# An antibody Fv against a Bola-like protein

A histidine sits beside a tryptophan in a loop between helix and strand in our target, a Bola-like protein from saccharomyceta. Both chains of the starting antibody reach that histidine.

Target sequence: MLKYNSVVKQLSKRLYSMSSQEQYIYDKITKQLNPKSLQVADISGGCGSMFSIQVSSEKFKGLSIVKQHKLVNEILKDDIGKWHGLQLKTSSKV

Starting design: VH: EVQLVESGAEVKKPGSSVKVSCKASGDNFLEYTFSWVRQAPGQGLEWMGGILPLFDLTNYAQKFQGRVTITADESTSTAYMELSSLRSEDTAVYYCARTPQSEYEILLSYYGMGVWGQGTTVTVSS VL: QSALTQPASVSGSLGQSVTISCTGSSSKFGNLKFVSWYQQHPGKAPNLMIYDTNRASGVSNRFSGSKSGNTASLTISGLQAEDEADYYCSSLGNNKENVFGGGTKLTVL

The predicted pose of the binder on its target:
Amino acid sequence: MLKYNSVVKQLSKRLYSMSSQEQYIYDKITKQLNPKSLQVADISGGCGSMFSIQVSSEKFKGLSIVKQHKLVNEILKDDIGKWHGLQLKTSSKV
Amino acid sequence: EVQLVESGAEVKKPGSSVKVSCKASGDNFLEYTFSWVRQAPGQGLEWMGGILPLFDLTNYAQKFQGRVTITADESTSTAYMELSSLRSEDTAVYYCARTPQSEYEILLSYYGMGVWGQGTTVTVSS
Amino acid sequence: QSALTQPASVSGSLGQSVTISCTGSSSKFGNLKFVSWYQQHPGKAPNLMIYDTNRASGVSNRFSGSKSGNTASLTISGLQAEDEADYYCSSLGNNKENVFGGGTKLTVL
Repeated sequence: MLKYNSVVKQLSKRLYSMSSQEQYIYDKITKQLNPKSLQVADISGGCGSMFSIQVSSEKFKGLSIVKQHKLVNEILKDDIGKWHGLQLKTSSKV
Repeated sequence: EVQLVESGAEVKKPGSSVKVSCKASGDNFLEYTFSWVRQAPGQGLEWMGGILPLFDLTNYAQKFQGRVTITADESTSTAYMELSSLRSEDTAVYYCARTPQSEYEILLSYYGMGVWGQGTTVTVSS
Repeated sequence: QSALTQPASVSGSLGQSVTISCTGSSSKFGNLKFVSWYQQHPGKAPNLMIYDTNRASGVSNRFSGSKSGNTASLTISGLQAEDEADYYCSSLGNNKENVFGGGTKLTVL
């Protein structure tokens, strides 16, 4: 059901160009989590209503997966409510 | 084995409110999206709204906006639906349902209701 | 009246195939998104069969879903007596609400 390989392919095709919405989300997460890796993709065909986010950060160390997800929600609180879906993968491994 | 166990049947008078509970077994209550769906006698299914407890994010069907309130209590792994200003047309079976398990997908728009409660009959009569 | 239109009933003989359609109004939907199909036997809660175009866990490969534009279809092959039930589609509408179709009664002859 969730398509990790599909997300990776989408990001590969867009390595040199992110939409303004994708860039906005990317910058917001970068500022707060200083991630080792971060990938943000609009998976709604450009409609800005579904996003895939993969993020690894040392700031997740010691947090359960649920707490890591809650931290991302706090960062994107004003944005997530506007979306239809979110694929979120977090990792403390850097 | 995930189960959703709803509260018992209720008989209510017009103008009152009803609050139906839905207790989820299993782990990870916060990461599932819970929906409330009703079915009047002899009628089809009608989505009322849902909640993602992890983000405290609610959505309601326009028809019920202003009359329905959906909440969740993570300490008891229980979702709630309260419907106010009851009328005879609100007589129905009320189901809770939750999304299928996903390791990294968080569904904000409540499609794919994979686990269902047994249903709670609410009868509104004078 | 539902914004997702299903035939009121369909029928098929044991061992045959049937297809149940689900069509959204263009005013409530663009292309259909996140279409799901539910089976409901009398007196029971609904059971998820198809999630988007994929079978739900444990569902027989006799059930398949497809969609194109504003129309989704549930196809049931090799009909069995136990397939006699009501079937509902659902889709994401505008304004973040899920919408159910009106339901289709399947009779197995």

All structures and binding effects here are computed, and none has been tested experimentally. Binder residues are marked VH or VL and numbered sequentially along each chain; unmarked residues belong to the target. Each round modifies the template, the best design so far.

## The helical face and the histidine loop

Problem 1. What follows from VH F55→V and L57→V in CDR-H2, with VH Y104→L and L107→Y in CDR-H3?

Solution. Predicted binding is reduced, and no reliable pose emerges. VH F55 originally rests against N73, I80 and L86, while the other three only graze the target. Valine may be too small to replace the ring, but its effect is not isolated.

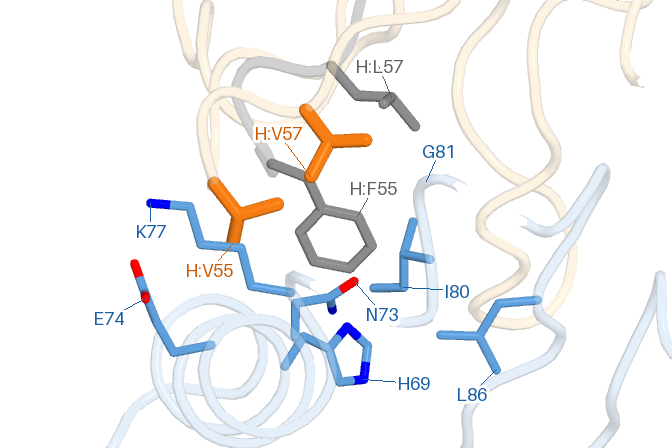
VH F55→V and L57→V near N73, I80 and L86, with old side chains gray, new ones orange and target residues blue. Throughout, dashed lines are the polar contacts of just the one model drawn; some don't hold up in repeat predictions, and the text doesn't count them.

Problem 2. How does VH E31→F, Y104→E and I106→L plus VL K28→I fare?

Solution. It greatly underperforms in silico, with uncertain placement. In the template, VH E31 touches V66 and hydrogen-bonds to H69, while VH I106 pairs with the L86 backbone and touches L88. No single substitution can be blamed.

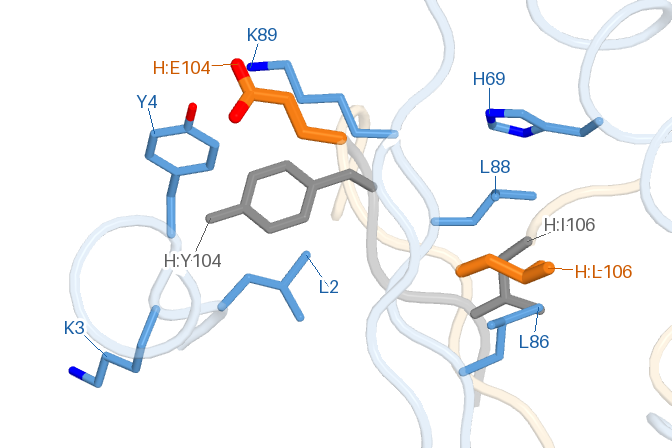
VH I106→L and Y104→E, overlaid on the template pose near L86, L88 and K89.

Problem 3. What about VH L54→H with the framework substitution VL Y51→L?

Solution. Computed binding goes down sharply, leaving the pose unresolved. VH L54 lies against K70, whereas VL Y51 has no lasting contact. Leucine may suit the lysine's hydrocarbon stem better than a ring does.

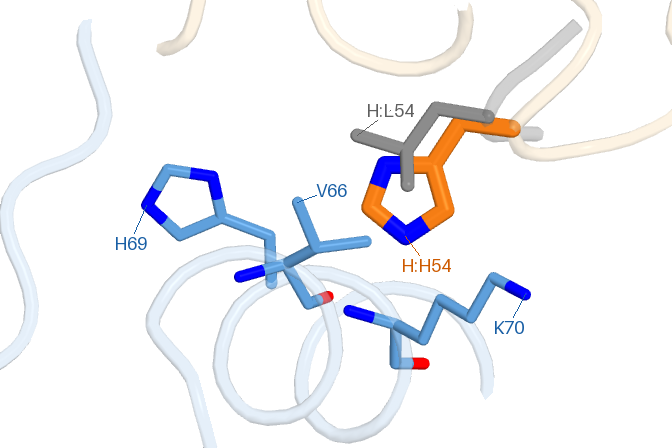
VH L54→H, overlaid near V66, H69 and K70.

Problem 4. What does VL K96→Q in CDR-L3 do alone?

Solution. It is predicted to weaken binding, with no dependable pose. The lysine hydrogen-bonds to the G81 and W83 backbones and leans on K82 and H84. Shorter, neutral glutamine probably serves those backbone oxygens less well.

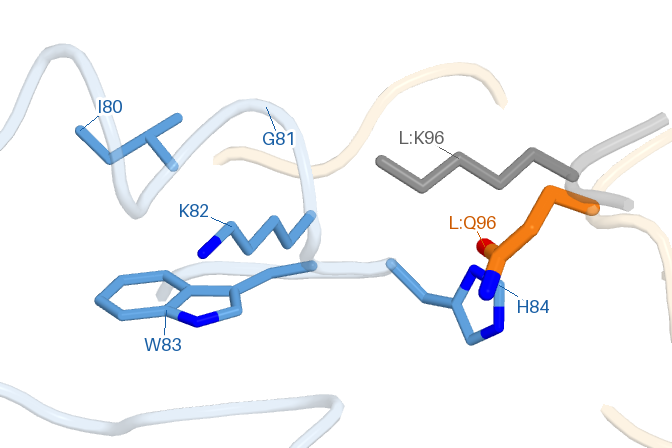
VL K96→Q, overlaid near G81, K82, W83 and H84.

## The strand and the neighboring helices

Problem 5. What happens with VH Y104→D?

Solution. Predicted binding is improved, and this becomes the template. Tyrosine only brushes Q87 and L88, but aspartate settles against K89, plausibly helped by their opposite charges. The gain comes despite losing the salt bridge between framework VH E74 and K70.

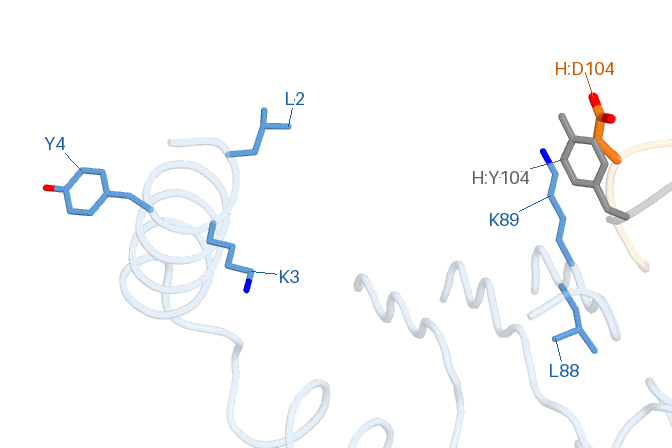
VH Y104→D near L88 and K89.

Problem 6. How does VH F55→I and I106→Y with VL F34→Y and L92→S compare?

Solution. It is far inferior by the score and cannot be placed reliably. The template sets VH F55 against H69, N73 and I80, VL F34 against M50, and VL L92 against H84. Disturbing several nonpolar side chains together may be costly.

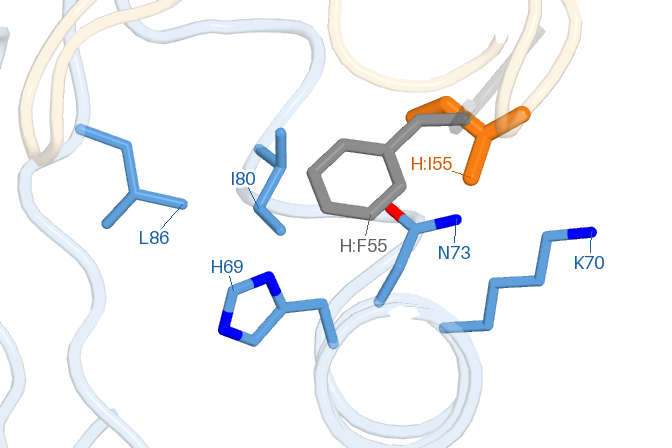
VH F55→I, overlaid near H69, N73 and I80.

Problem 7. What does VH I106→L do by itself?

Solution. Computed binding falls steeply, and the pose becomes uncertain. In this template the isoleucine only skims H69, L86 and L88, contacts too faint to explain the drop.

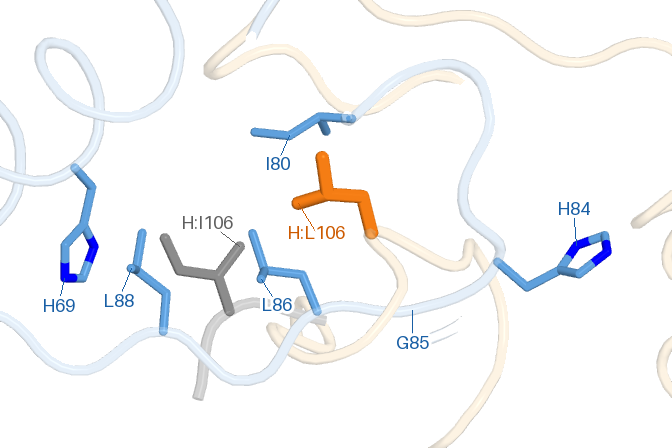
VH I106→L, overlaid near H69, L86 and L88.

Problem 8. What comes of VH L57→I, P100→R, E105→F and I106→V?

Solution. The variant underperforms in silico. VH I57 and V106 turn glancing contacts into packing with I80 and H69 respectively, VH F105 keeps the Q87 contact, and VH R100 finds no steady partner. These contacts do not account for the loss.

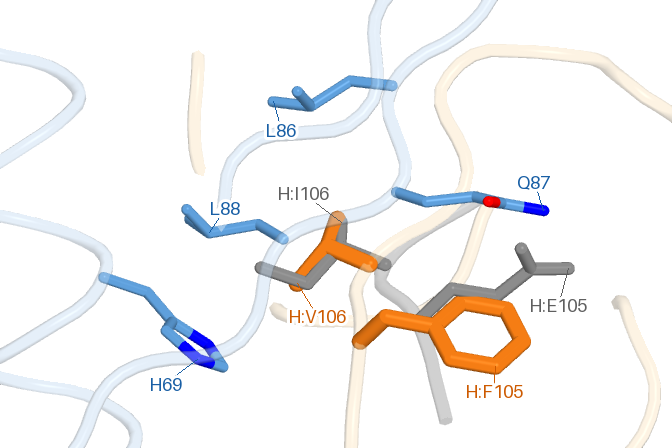
VH I106→V and E105→F near H69 and Q87.

Problem 9. How does VH F55→H fare?

Solution. Predicted binding is greatly reduced, without a trustworthy pose. Phenylalanine covers H69, N73 and I80, and this single substitution suggests that a smaller, more polar ring suits that patch poorly.

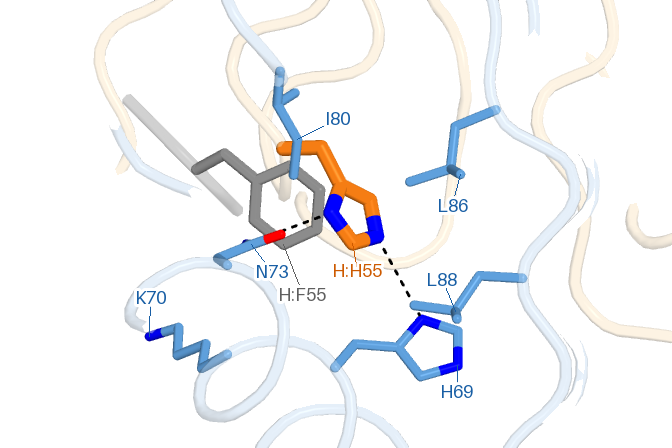
VH F55→H near H69, N73 and I80.

Problem 10. And VH L54→F, next door?

Solution. It is predicted to weaken binding severely, and placement is unclear. Together with round 3, this suggests that the space beside K70 accommodates leucine more readily than a rigid ring.

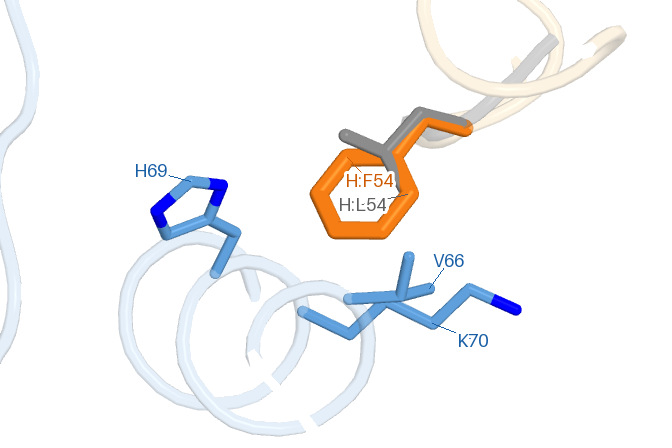
VH L54→F, overlaid near V66, H69 and K70.

Problem 11. What follows from VH F55→Q with VL F34→L, L92→A and N94→H?

Solution. The design is far inferior by the score and has no settled pose. It removes the rings facing I80 and M50 and shortens the side chain facing H84. Lost nonpolar packing is a plausible cause.

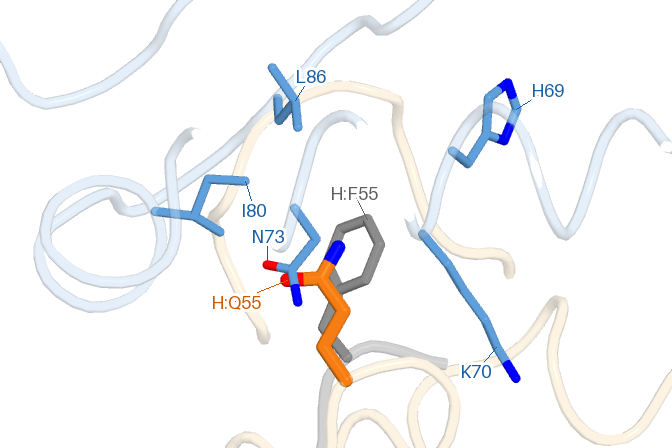
VH F55→Q, overlaid near H69, N73 and I80.

## Around H84

Problem 12. What do VH E105→D and L108→H do together?

Solution. Computed binding goes down, and the pose shifts. VH L108 spans I80, H84, G85 and L86, whereas histidine only touches H84 and bonds to its backbone. VH D105 leaves Q87 for G85 and the L86 backbone. Contacts appear elsewhere with V66, K70 and Q87, but VL F34, L92 and K96 lose theirs with M50, H84 and G81 respectively. The new bonds apparently cannot repay these losses.

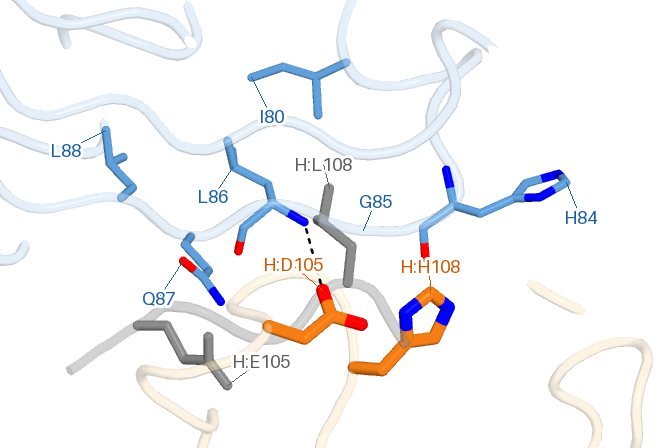
VH L108→H and E105→D near H84, G85, L86 and Q87.

Problem 13. How does VH F55→Y, E105→D and I106→F plus VL K96→S compare?

Solution. It underperforms heavily in silico, yielding no credible pose. Tyrosine adds a hydroxyl to the ring facing N73 and I80, and serine probably cannot reach the G81 backbone. Their individual costs are unknown.

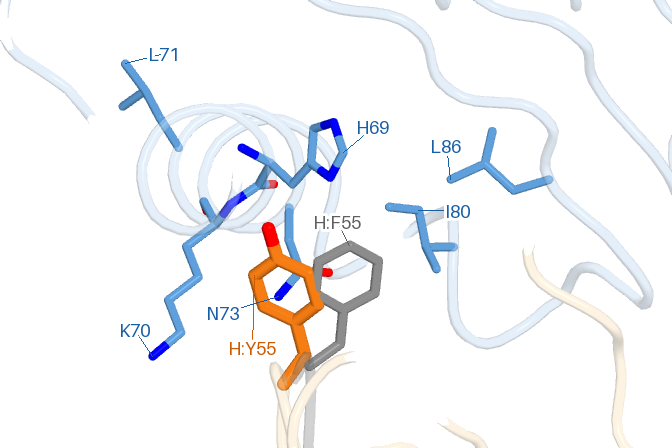
VH F55→Y, overlaid near H69, N73 and I80.

Problem 14. What about VH L54→F and I106→N with VL G93→L and K96→E?

Solution. Predicted binding is much reduced, and the pose is undetermined. VH L54→F is already damaging alone, and glutamate may be repelled by the G81 backbone oxygen that the lysine engages.

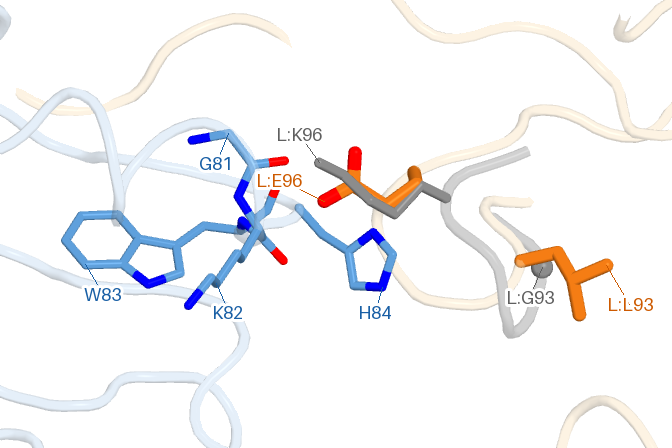
VL K96→E and G93→L, overlaid near G81, K82 and H84.

Problem 15. What results from VL K33→I and L92→Q?

Solution. The pair is inferior by the score. VL Q92 trades packing against H84 for a hydrogen bond to its backbone, and VH L54 gains contact with H69. VL position 33 has no stable contact either way. Stripping water from glutamine may cost more than the bond returns.

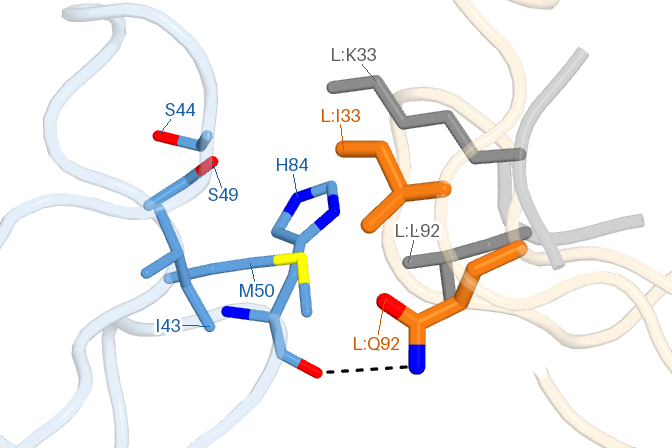
VL L92→Q and K33→I, with M50 and H84.

Problem 16. How do VH D104→Y, L107→I, S109→D and G114→A, all in CDR-H3, fare?

Solution. The variant outperforms the template in silico and replaces it. VH D109 hydrogen-bonds to H84 and presses against it, where the template's serine only grazes. VH Y104 gives up K89, VH I107 brushes H84, and VH A114 has no steady contact. The VH E74 salt bridge returns, while VH L108 loses L86, VL L92 loses H84, and VL K96 loses its G81 bond. Aspartate's pairing with histidine may help, though it is not tested alone.

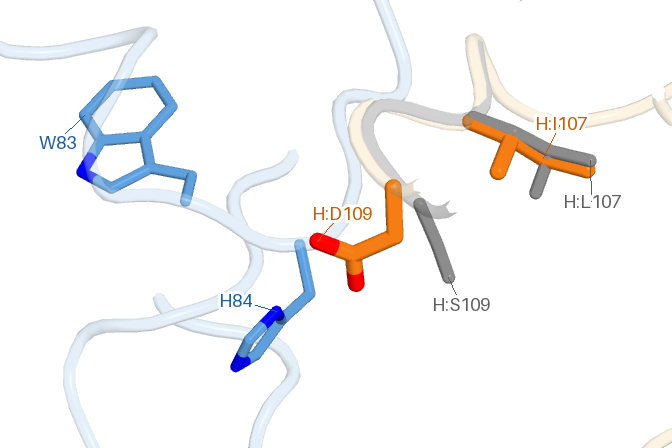
VH S109→D and L107→I near W83 and H84, with the old binder overlaid on the new pose.

## The strand edge and H69

Problem 17. What follows from VH E105→H, I106→Q and D109→L with VL F34→S?

Solution. Computed binding drops sharply, with no convincing pose. VH D109 and VL F34 both contact H84 in the template. Leucine cannot supply aspartate's hydrogen bond, and serine lacks the ring, so the hold on H84 may suffer.

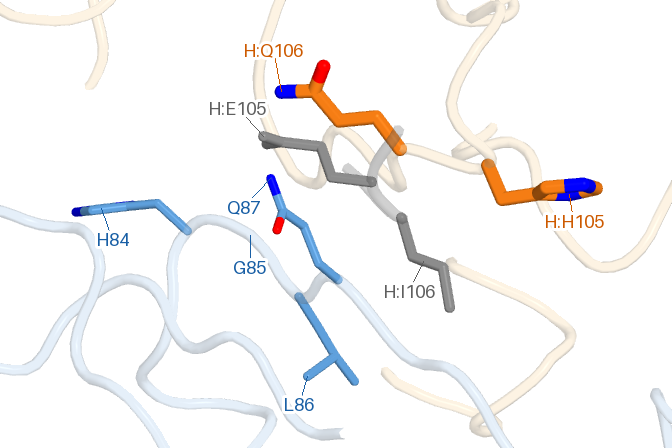
VH E105→H and I106→Q, overlaid near G85, L86 and Q87.

Problem 18. What do VH E31→Y in CDR-H1 and VH I106→L do together?

Solution. They are predicted to strengthen binding greatly, and both are kept. VH E31 has no steady contact in this template, but tyrosine lies against V66 and H69 and hydrogen-bonds to H69. VH L106 retains the backbone bond with L86 and adds packing there. Since VH I106→L alone is harmful in round 7, either the tyrosine compensates or leucine's effect depends on its surroundings.

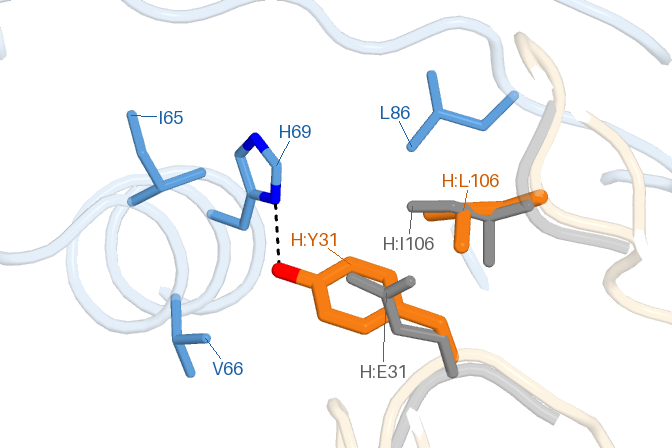
VH I106→L and E31→Y near V66, H69 and L86.

## The whole interface

The best design comes from round 18 and far outperforms the start in silico, with a confidently modeled interface. It carries VH E31→Y, I106→L, L107→I, S109→D and G114→A.

Final design: VH: EVQLVESGAEVKKPGSSVKVSCKASGDNFLYYTFSWVRQAPGQGLEWMGGILPLFDLTNYAQKFQGRVTITADESTSTAYMELSSLRSEDTAVYYCARTPQSEYELILDYYGMAVWGQGTTVTVSS VL: QSALTQPASVSGSLGQSVTISCTGSSSKFGNLKFVSWYQQHPGKAPNLMIYDTNRASGVSNRFSGSKSGNTASLTISGLQAEDEADYYCSSLGNNKENVFGGGTKLTVL

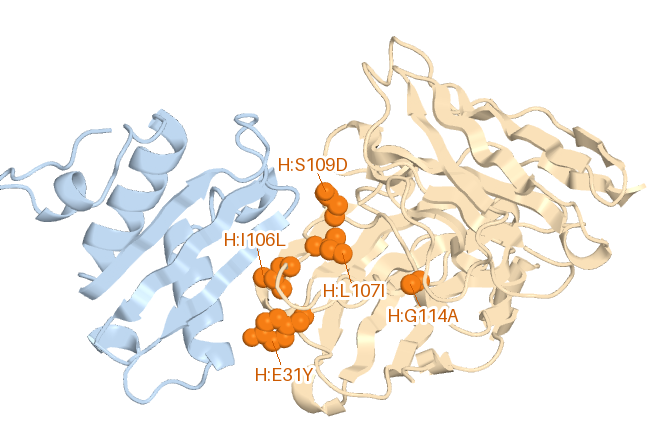
The final complex, with the target pale blue, the binder pale orange and side chains that differ from the start as orange spheres.

On the helical face, the predictions favor leucine at VH 54 against K70 and phenylalanine at VH 55 over N73, I80 and L86. The best model adds a hydrogen-bonding aromatic at VH 31 for V66 and H69, and keeps an acid at VH 74 opposite K70.

Along the strand and loop, they favor aliphatic residues at VH 106 and 108, whose backbones pair with L86 and H84. Aspartate at VH 109 engages H84, phenylalanine at VL 34 covers M50 and H84, and lysine at VL 96 reaches the W83 backbone. Support for VH Y31 and D109 comes only from combined substitutions.

The predictions argue against rings at VH 54, smaller or more polar residues at VH 55, and removing the lysine at VL 96. They also caution against trading nonpolar packing for a hydrogen bond at VH 108 or VL 92, or treating isoleucine and leucine as interchangeable at VH 106.